Student: What is the target?

Tutor: It is an ArnR1-like winged helix-turn-helix domain-containing protein from unclassified Nitrososphaerota, possibly just one domain of it.

Student: The target sequence is: MSAAYGTNLMSSVMEGKTISRKVNFRCKHEILRDILGYVKEQPRIKTHIMHHCNLSYTMLSFYLQLCIGMGLLVWDLSNSGALRITESGHRLFQVLMMLKGGM

The starting 83-residue minibinder is: DDEELVIELFRTITGEPDAPRVVREARREVREQRGLPSPTGVRRVLSRVEELIKRGFPRLSPEAVVLVASLILFFLLNEEAAQ

The two are predicted to dock like this:
């Protein structure tokens, strides 16, 4: 029954509006750093990335398409539905860590 | 602003003090590639930026070219398209 699913989406939109304001305080490089840092530990599925990084579905899709297109993340064919970090992704993560604290 | 940040990161990573022209040209390429969220579109723009960097600094290693091209694309791409 998809009606209950649709009702849950409306409730999430109202609450997500408040939550999105807090998430939108992060700069885009902080979001990328969070994604790459989480995935570099082990392959992660999209849903886990979304929840760990506190992202909306729209923002998750945008950042993952960027990461995949730039070759920072790739699909882990041995772990269905999971993304793994590449060598390029690891290097970009190190640069992003430099921004965080002047390492 | 983000362009100046990218120029400073470019200089730090590559040691090339006079990078601003190449970064600004690459920024124009990124801005002219609207609707970039598809991986194929992103890869195409990245390749164009890589070419610009290689032309401007032919002695950079392939790793450095990819890294600074990725910085340019990421920092200079407006994320509003996802919203």
């Amino acid at each position: 029954m998809s009606a209950a699913y649709g009702t849950n989406l409306m409730s999430s939109v109202m609450e997500g509006k408040t939550i999105s304001r807090k998430v939108n305080f992060r700069c885009k490089h902080e979001i990328l750093r969070d994604i790459l840092g989480y995935v570099k530990e082990q392959p992660r599925i999209k849903t886990h990335i979304m929840h760990h990084c506190n992202l909306s579905y729209t923002m998750l899709s945008f950042y993952l398409q960027l990461c995949i297109g730039m070759g920072l993340l790739v699909w882990d064919l041995s772990n269905s539905g999971a993304l793994r970090i590449t060598e390029s992704g690891h290097r970009l993560f190190q640069v992003l860590m430099m921004l965080k604290g002047g390492m | 602003d983000d362009e100046e940040l990218v120029i400073e990161l470019f200089r730090t990573i590559t040691g090339e003090p006079d990078a601003p022209r190449v970064v600004r040209e690459a920024r124009r390429e990124v801005r002219e590639q609207r609707g970039l969220p598809s991986p194929t579109g992103v890869r195409r723009v990245l390749s164009r930026v890589e070419e610009l960097i290689k032309r401007g600094f032919p002695r950079l290693s392939p790793e450095a070219v990819v890294l600074v091209a990725s910085l340019i694309l990421f920092f200079l791409l407006n994320e509003e398209a996802a919203q």

Where does it sit?

Tutor: On a mostly helical site, where the target's hydrophobic L32, F62, L66, M70, L92, V95 and L99 lie alongside its polar K28, Q65 and R91. All structures and binding effects here are computed, not measured. Each variant is compared with the parent, the best design so far.

Student: Suppose S70V+L76Y is introduced into the binder. What happens?

Tutor: Predicted binding weakens sharply, and no reliable pose emerges. In the parent's fourth helix, S70 only grazes the target's M70, and L76 its K28. Branched valine or bulky tyrosine may fit poorly, but such light contacts explain little.

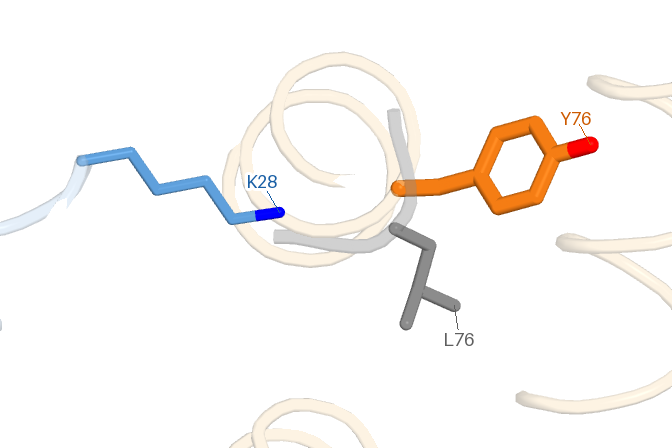
L76Y near target K28, overlaid on the parent's pose, with the old side chain gray, the new one orange and target residues blue. Only one of the repeated predictions is pictured each time, with dashes for its possible hydrogen bonds; the description keeps to bonds found in a majority of the models.

Student: After D2P+V42T, does binding go down?

Tutor: Yes, steeply in the prediction, with no dependable pose. D2, in the first helix, forms a salt bridge with target K28, which proline cannot make. V42, in the third, rests against target L66, G69 and M70, where threonine would bring a hydroxyl into nonpolar surroundings. Either could matter.

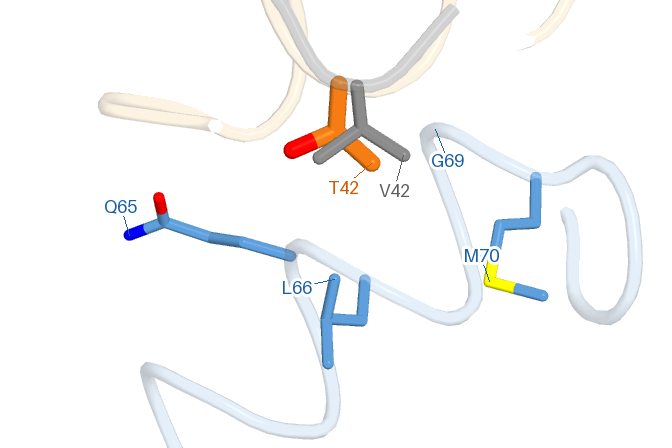
V42T with target Q65, L66, G69 and M70, overlaid on the parent's pose.

Student: Does E63D+L77F reduce affinity?

Tutor: Yes, predicted affinity falls, and the placement becomes uncertain. The parent's E63, in the fourth helix, lies against target R91. Its loop residue L77 touches target L66 and hydrogen-bonds to K28 through the backbone. Aspartate may be too short, or phenylalanine too bulky.

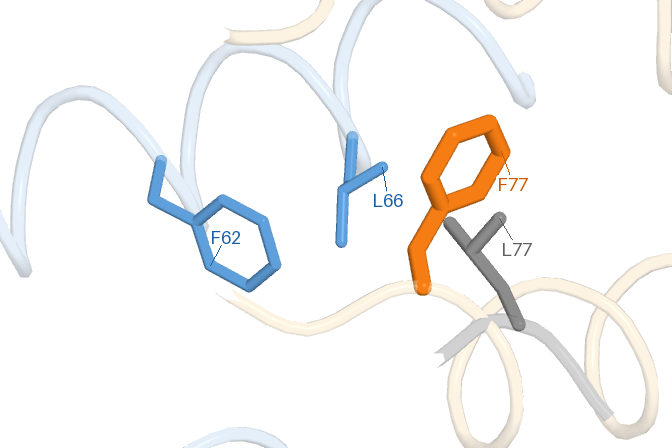
L77F with target F62 and L66.

Student: What would T12R+V66D do?

Tutor: It would likely improve binding greatly, and this variant becomes the parent. In the fourth helix, V66 only brushes target S88, whereas D66 hydrogen-bonds to it and forms a salt bridge with target R91. In the first helix, R12 merely trades a faint contact with target M98 for one with M103. Binder L77 loses its backbone bond to target K28. Matching an acid to a hydroxyl and a positive charge is the likelier source of the gain, though neither replacement is tested alone.

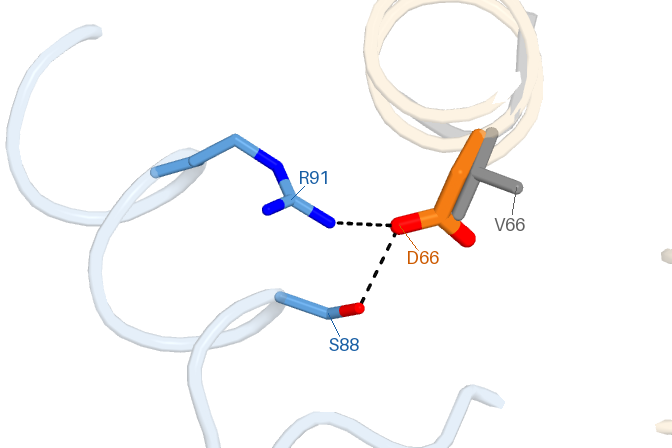
V66D with target S88 and R91.

Student: With R43V+L73A+F74E, does binding drop?

Tutor: Yes, it is predicted to drop heavily, leaving no trustworthy pose. R43, in the third helix, skims target I68 and G69. In the fourth, L73 covers target M70, and F74 nestles among target K28, H29, L32, Y63 and L66. Alanine removes hydrophobic bulk, and glutamate would put a charge in a largely nonpolar pocket, both plausible costs.

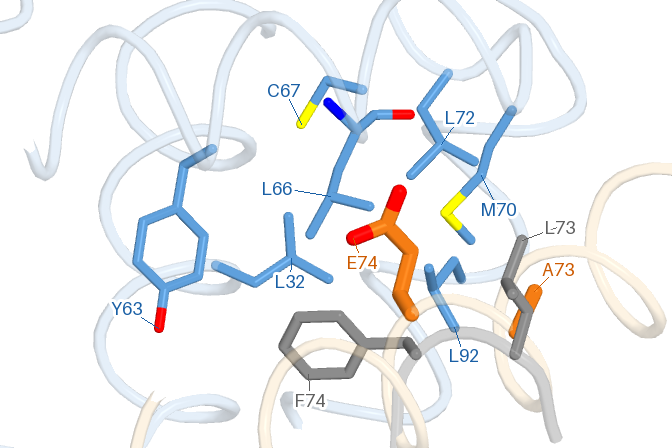
F74E and L73A near target L32, Y63, L66 and M70, overlaid on the parent's pose.

Student: Does F74L+E79D+A82F lower affinity?

Tutor: No, it raises predicted affinity, and all three carry forward. The pose shifts: L74 keeps target H29 and L32 and reaches L96, giving up K28, Y63 and L66. In the binder's tail, E79 hardly touches target F62, while D79 forms a salt bridge with K28. F82 lies against target F62, where A82 has no steady contact. Binder D2 and F75 lose their salt bridge and backbone bond, respectively, to target K28. The tail's new grip may outweigh those losses.

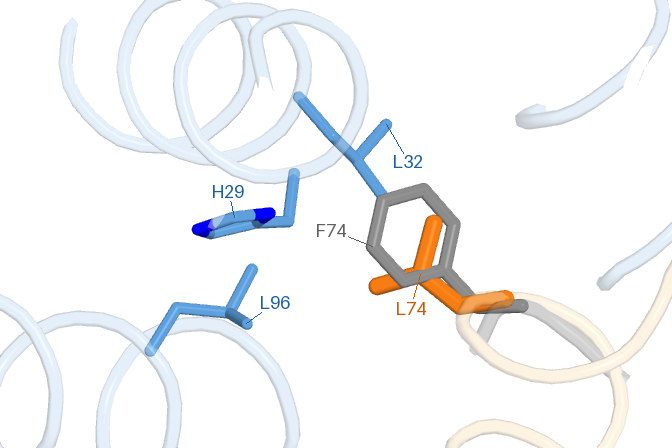
F74L with target H29, L32 and L96, the old binder overlaid on the new pose.

Student: Suppose we introduce A69G+S70A. What follows?

Tutor: Binding would probably be much weaker, and no convincing pose appears. Binder A69 has no steady target contact, and S70 only grazes target M70 and L92, so contacts do not explain it. Glycine might loosen the fourth helix.

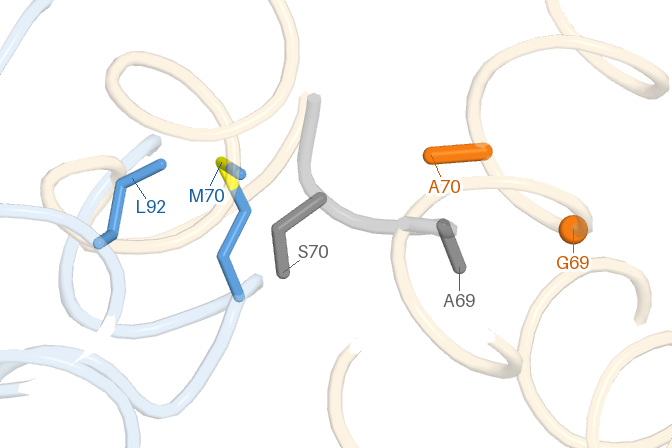
S70A and A69G near target M70 and L92, overlaid on the parent's pose.

Student: After L60H+F75I, is binding weaker?

Tutor: Yes, far weaker in the prediction, with the pose unresolved. Binder L60 sits in a loop without steady target contact, but F75, in the fourth helix, presses against target H29, L96 and L99. Isoleucine may not fill the ring's space, or histidine may disturb the binder's fold.

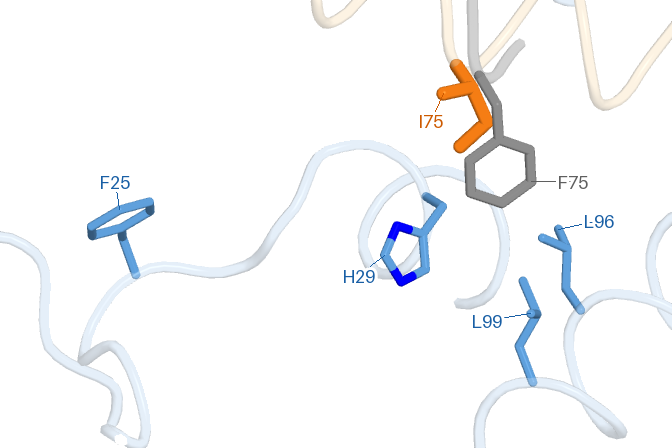
F75I with target F25, H29, L96 and L99.

Student: Does S61A+L67V+F75Y reduce affinity?

Tutor: Yes, predicted affinity falls steeply, and the placement is unreliable. Loop residue S61 has no lasting target contact. L67, in the fourth helix, rests on target R91, L92 and V95, which shorter valine may struggle to reach. Y75 would add a hydroxyl near target L96 and L99. The effects cannot be separated.

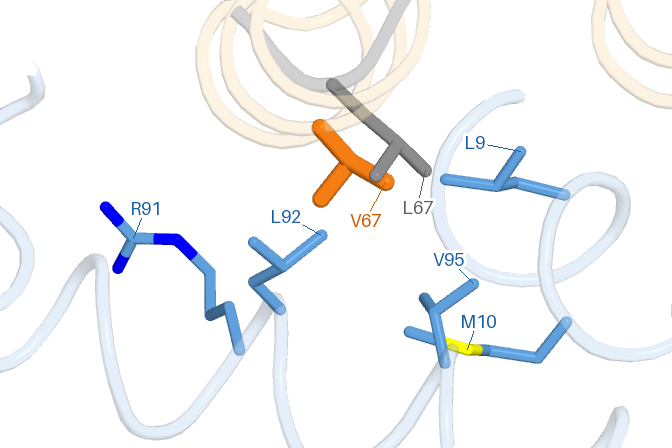
L67V with target residues including R91, L92 and V95.

Student: What would happen with D66G+S70P+L77E?

Tutor: Binding would probably weaken greatly. G66 loses the bonds to target S88 and R91. E77 only brushes target K28, to which L77 again makes a backbone bond in this parent. P70 does lean on target M70, but proline tends to break helices. The pose shifts, and binder L9, V42 and L74 lose target V95, M70 and L96, respectively, suggesting widespread disruption.

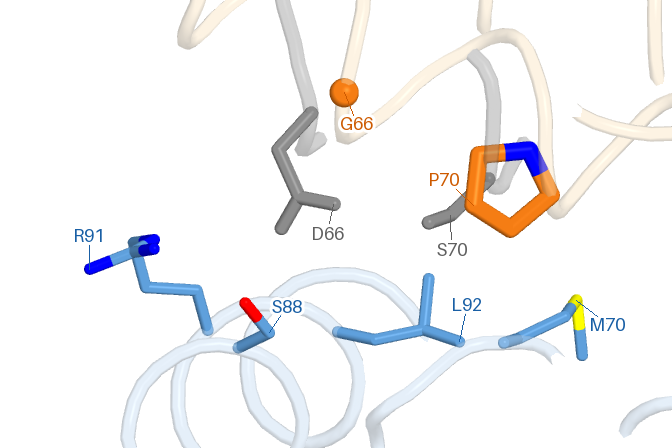
S70P and D66G with target M70, S88, R91 and L92.

Student: Does binding go down after D1G+L77G?

Tutor: No, predicted binding stays about level, and the parent is kept. At the binder's tip, G1 drops a faint contact with target R21. G77 only skims target K28 in a shifted pose, without the backbone bond. Neither original side chain seems essential in this parent.

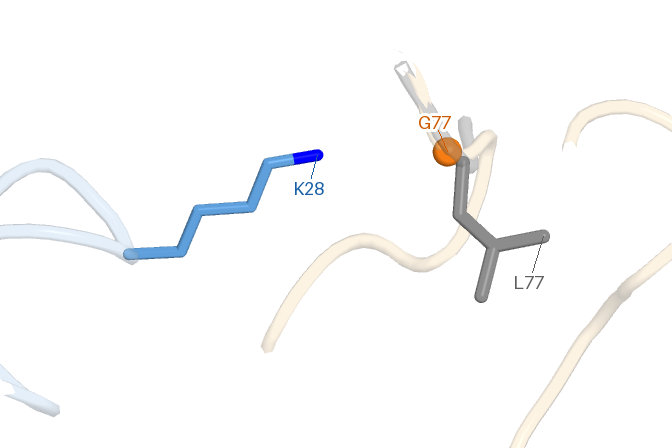
L77G with target K28.

Student: Does P39A+D66E cost affinity?

Tutor: No, predicted affinity is about the same, so the parent stands. P39, in the third helix, touches target Q65 and I68. As the pose shifts, A39 keeps I68 and makes a backbone hydrogen bond to Q65; unlike proline, alanine has an amide hydrogen to donate. E66 preserves the bonds to target S88 and R91, so either acid appears workable.

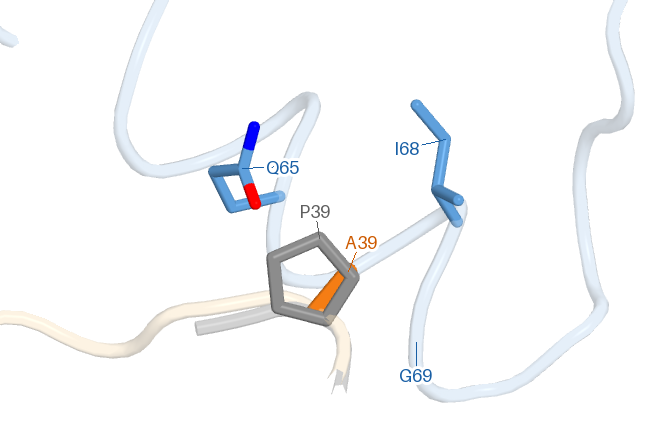
P39A with target Q65, I68 and G69.

Student: Suppose P20E+P39A goes in. What then?

Tutor: Binding would likely improve, and this becomes the parent. The pose shifts, and A39 again bonds to target Q65 and touches I68. Position 20, in the second helix, has no steady target contact either way. Since P39A brings no gain alongside D66E, the contacts do not settle the cause; E20 might help the binder's own helix.

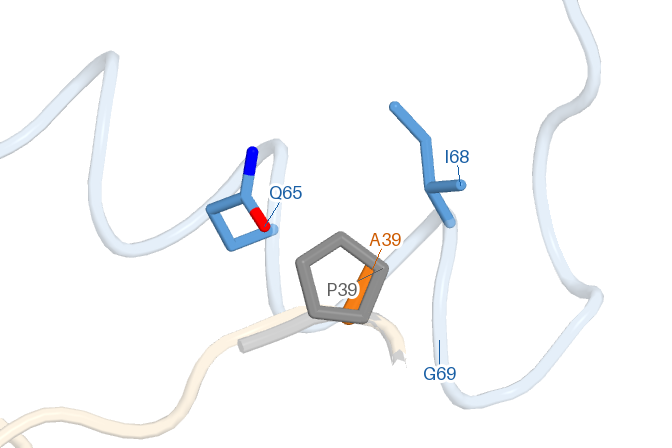
P39A beside target Q65, I68 and G69.

Student: With S38I+L71H, does binding fall?

Tutor: Yes, the predicted fall is large, and no credible pose remains. Loop residue S38 just grazes target Q65, while L71, in the fourth helix, sits against target L92 and V95. Polar histidine probably suits that greasy patch poorly, though isoleucine could also upset the loop.

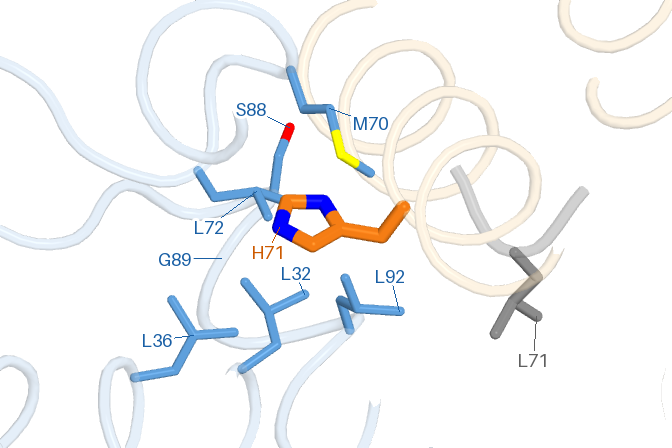
L71H near target residues including L32, M70 and L92, overlaid on the parent's pose.

Student: Does L9V+L36N+L67M reduce affinity?

Tutor: Yes, greatly in the prediction, and the pose is uncertain. Binder L9, in the first helix, covers target V95 and L99. Binder L36, in a loop, brushes target F62, and L67 lies on target R91, L92 and V95. Valine and methionine remain hydrophobic, so shape may matter, but asparagine could share the blame.

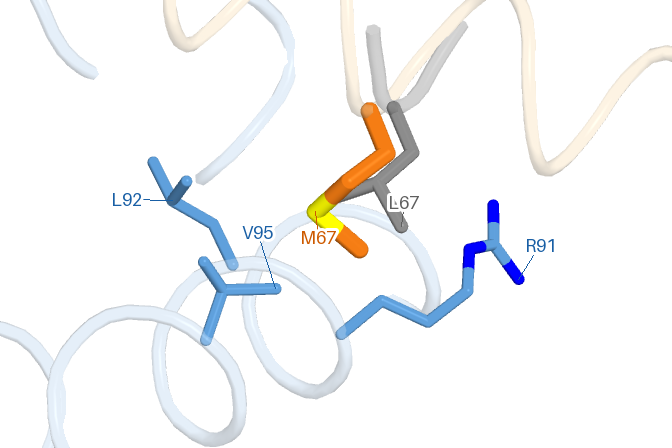
L67M with target R91, L92 and V95.

Student: What would L46F+A81G do?

Tutor: Probably very little to binding, so the parent is unchanged. In the third helix, F46 rests on target M70 as L46 does, while G81 drops the tail's slight touch on target F62 at that position. Binder R43 and S70 gain packing against target G69 and L92, but V42 loses target M70 and F82 loses K28. These may cancel out.

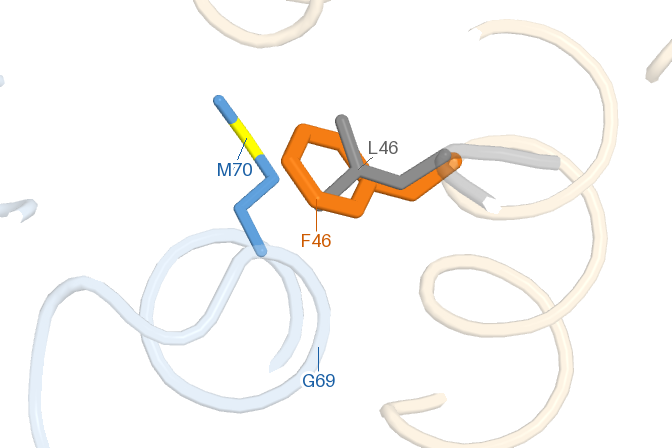
L46F with target G69 and M70.

Student: After L67K+A81E+F82Y, does binding go down?

Tutor: Yes, it is predicted to weaken, and the parent stays. K67 keeps target R91 and V95 but loses L92, and puts a positive charge beside an arginine. E81 has no steady contact. F82 spans target K28, F62, Y63 and L66, whereas Y82 keeps only F62. Binder F75 also loses target L96. New contacts from binder S70, L77 and D79 to target L92, F62 and K28 apparently do not compensate.

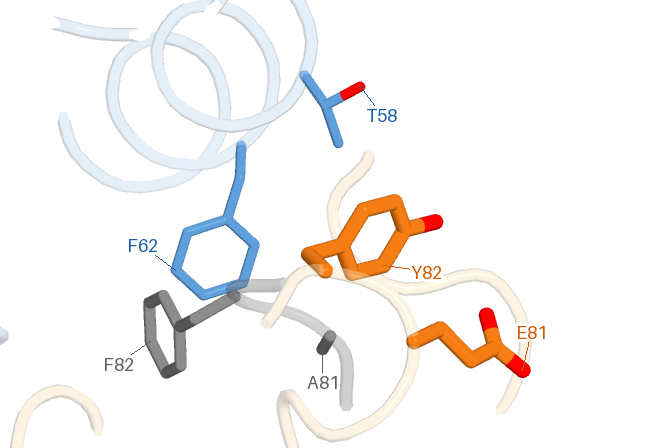
F82Y and A81E with target T58 and F62, the old binder overlaid on the new pose.

Student: Which design is best overall?

Tutor: The one carrying T12R+P20E+P39A+V66D+F74L+E79D+A82F. It has a confidently modelled interface and far better predicted binding than the start.

Its sequence is: DDEELVIELFRRITGEPDAERVVREARREVREQRGLPSATGVRRVLSRVEELIKRGFPRLSPEAVDLVASLILLFLLNDEAFQ

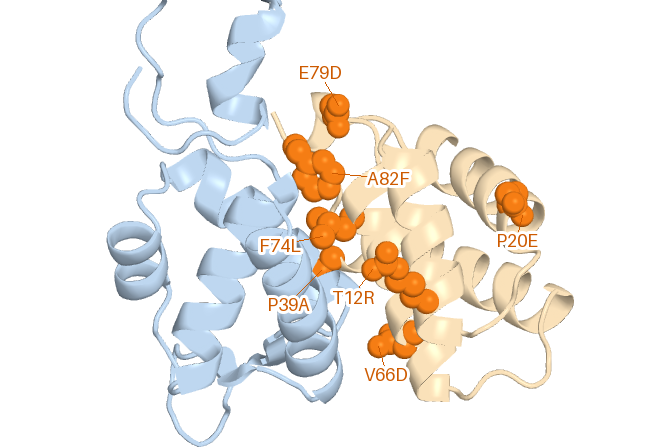
The final complex, with the target pale blue, the binder pale orange and side chains that differ from the start as orange spheres.

Student: So what does this target want from a binder?

Tutor: The predictions favor a hydrophobic core centered on the binder's fourth helix: L67 and L71 on target L92 and V95, L74 on H29, L32 and L96, and F75 on H29, L96 and L99. Binder L5 and L9 extend it over target L99. Binder V42, L73 and either leucine or phenylalanine at 46 lie around target M70.

At the edges, they favor an acid at binder position 66 for target S88 and R91, D79 for target K28, A39's backbone for target Q65, and F82 across target F62 and its neighbors.

They disfavor variants that put polar or charged side chains in the core, replace L67 or F75 even conservatively, or bring glycine or proline into the fourth helix. Because the replacements come in groups, each single-position preference remains an inference.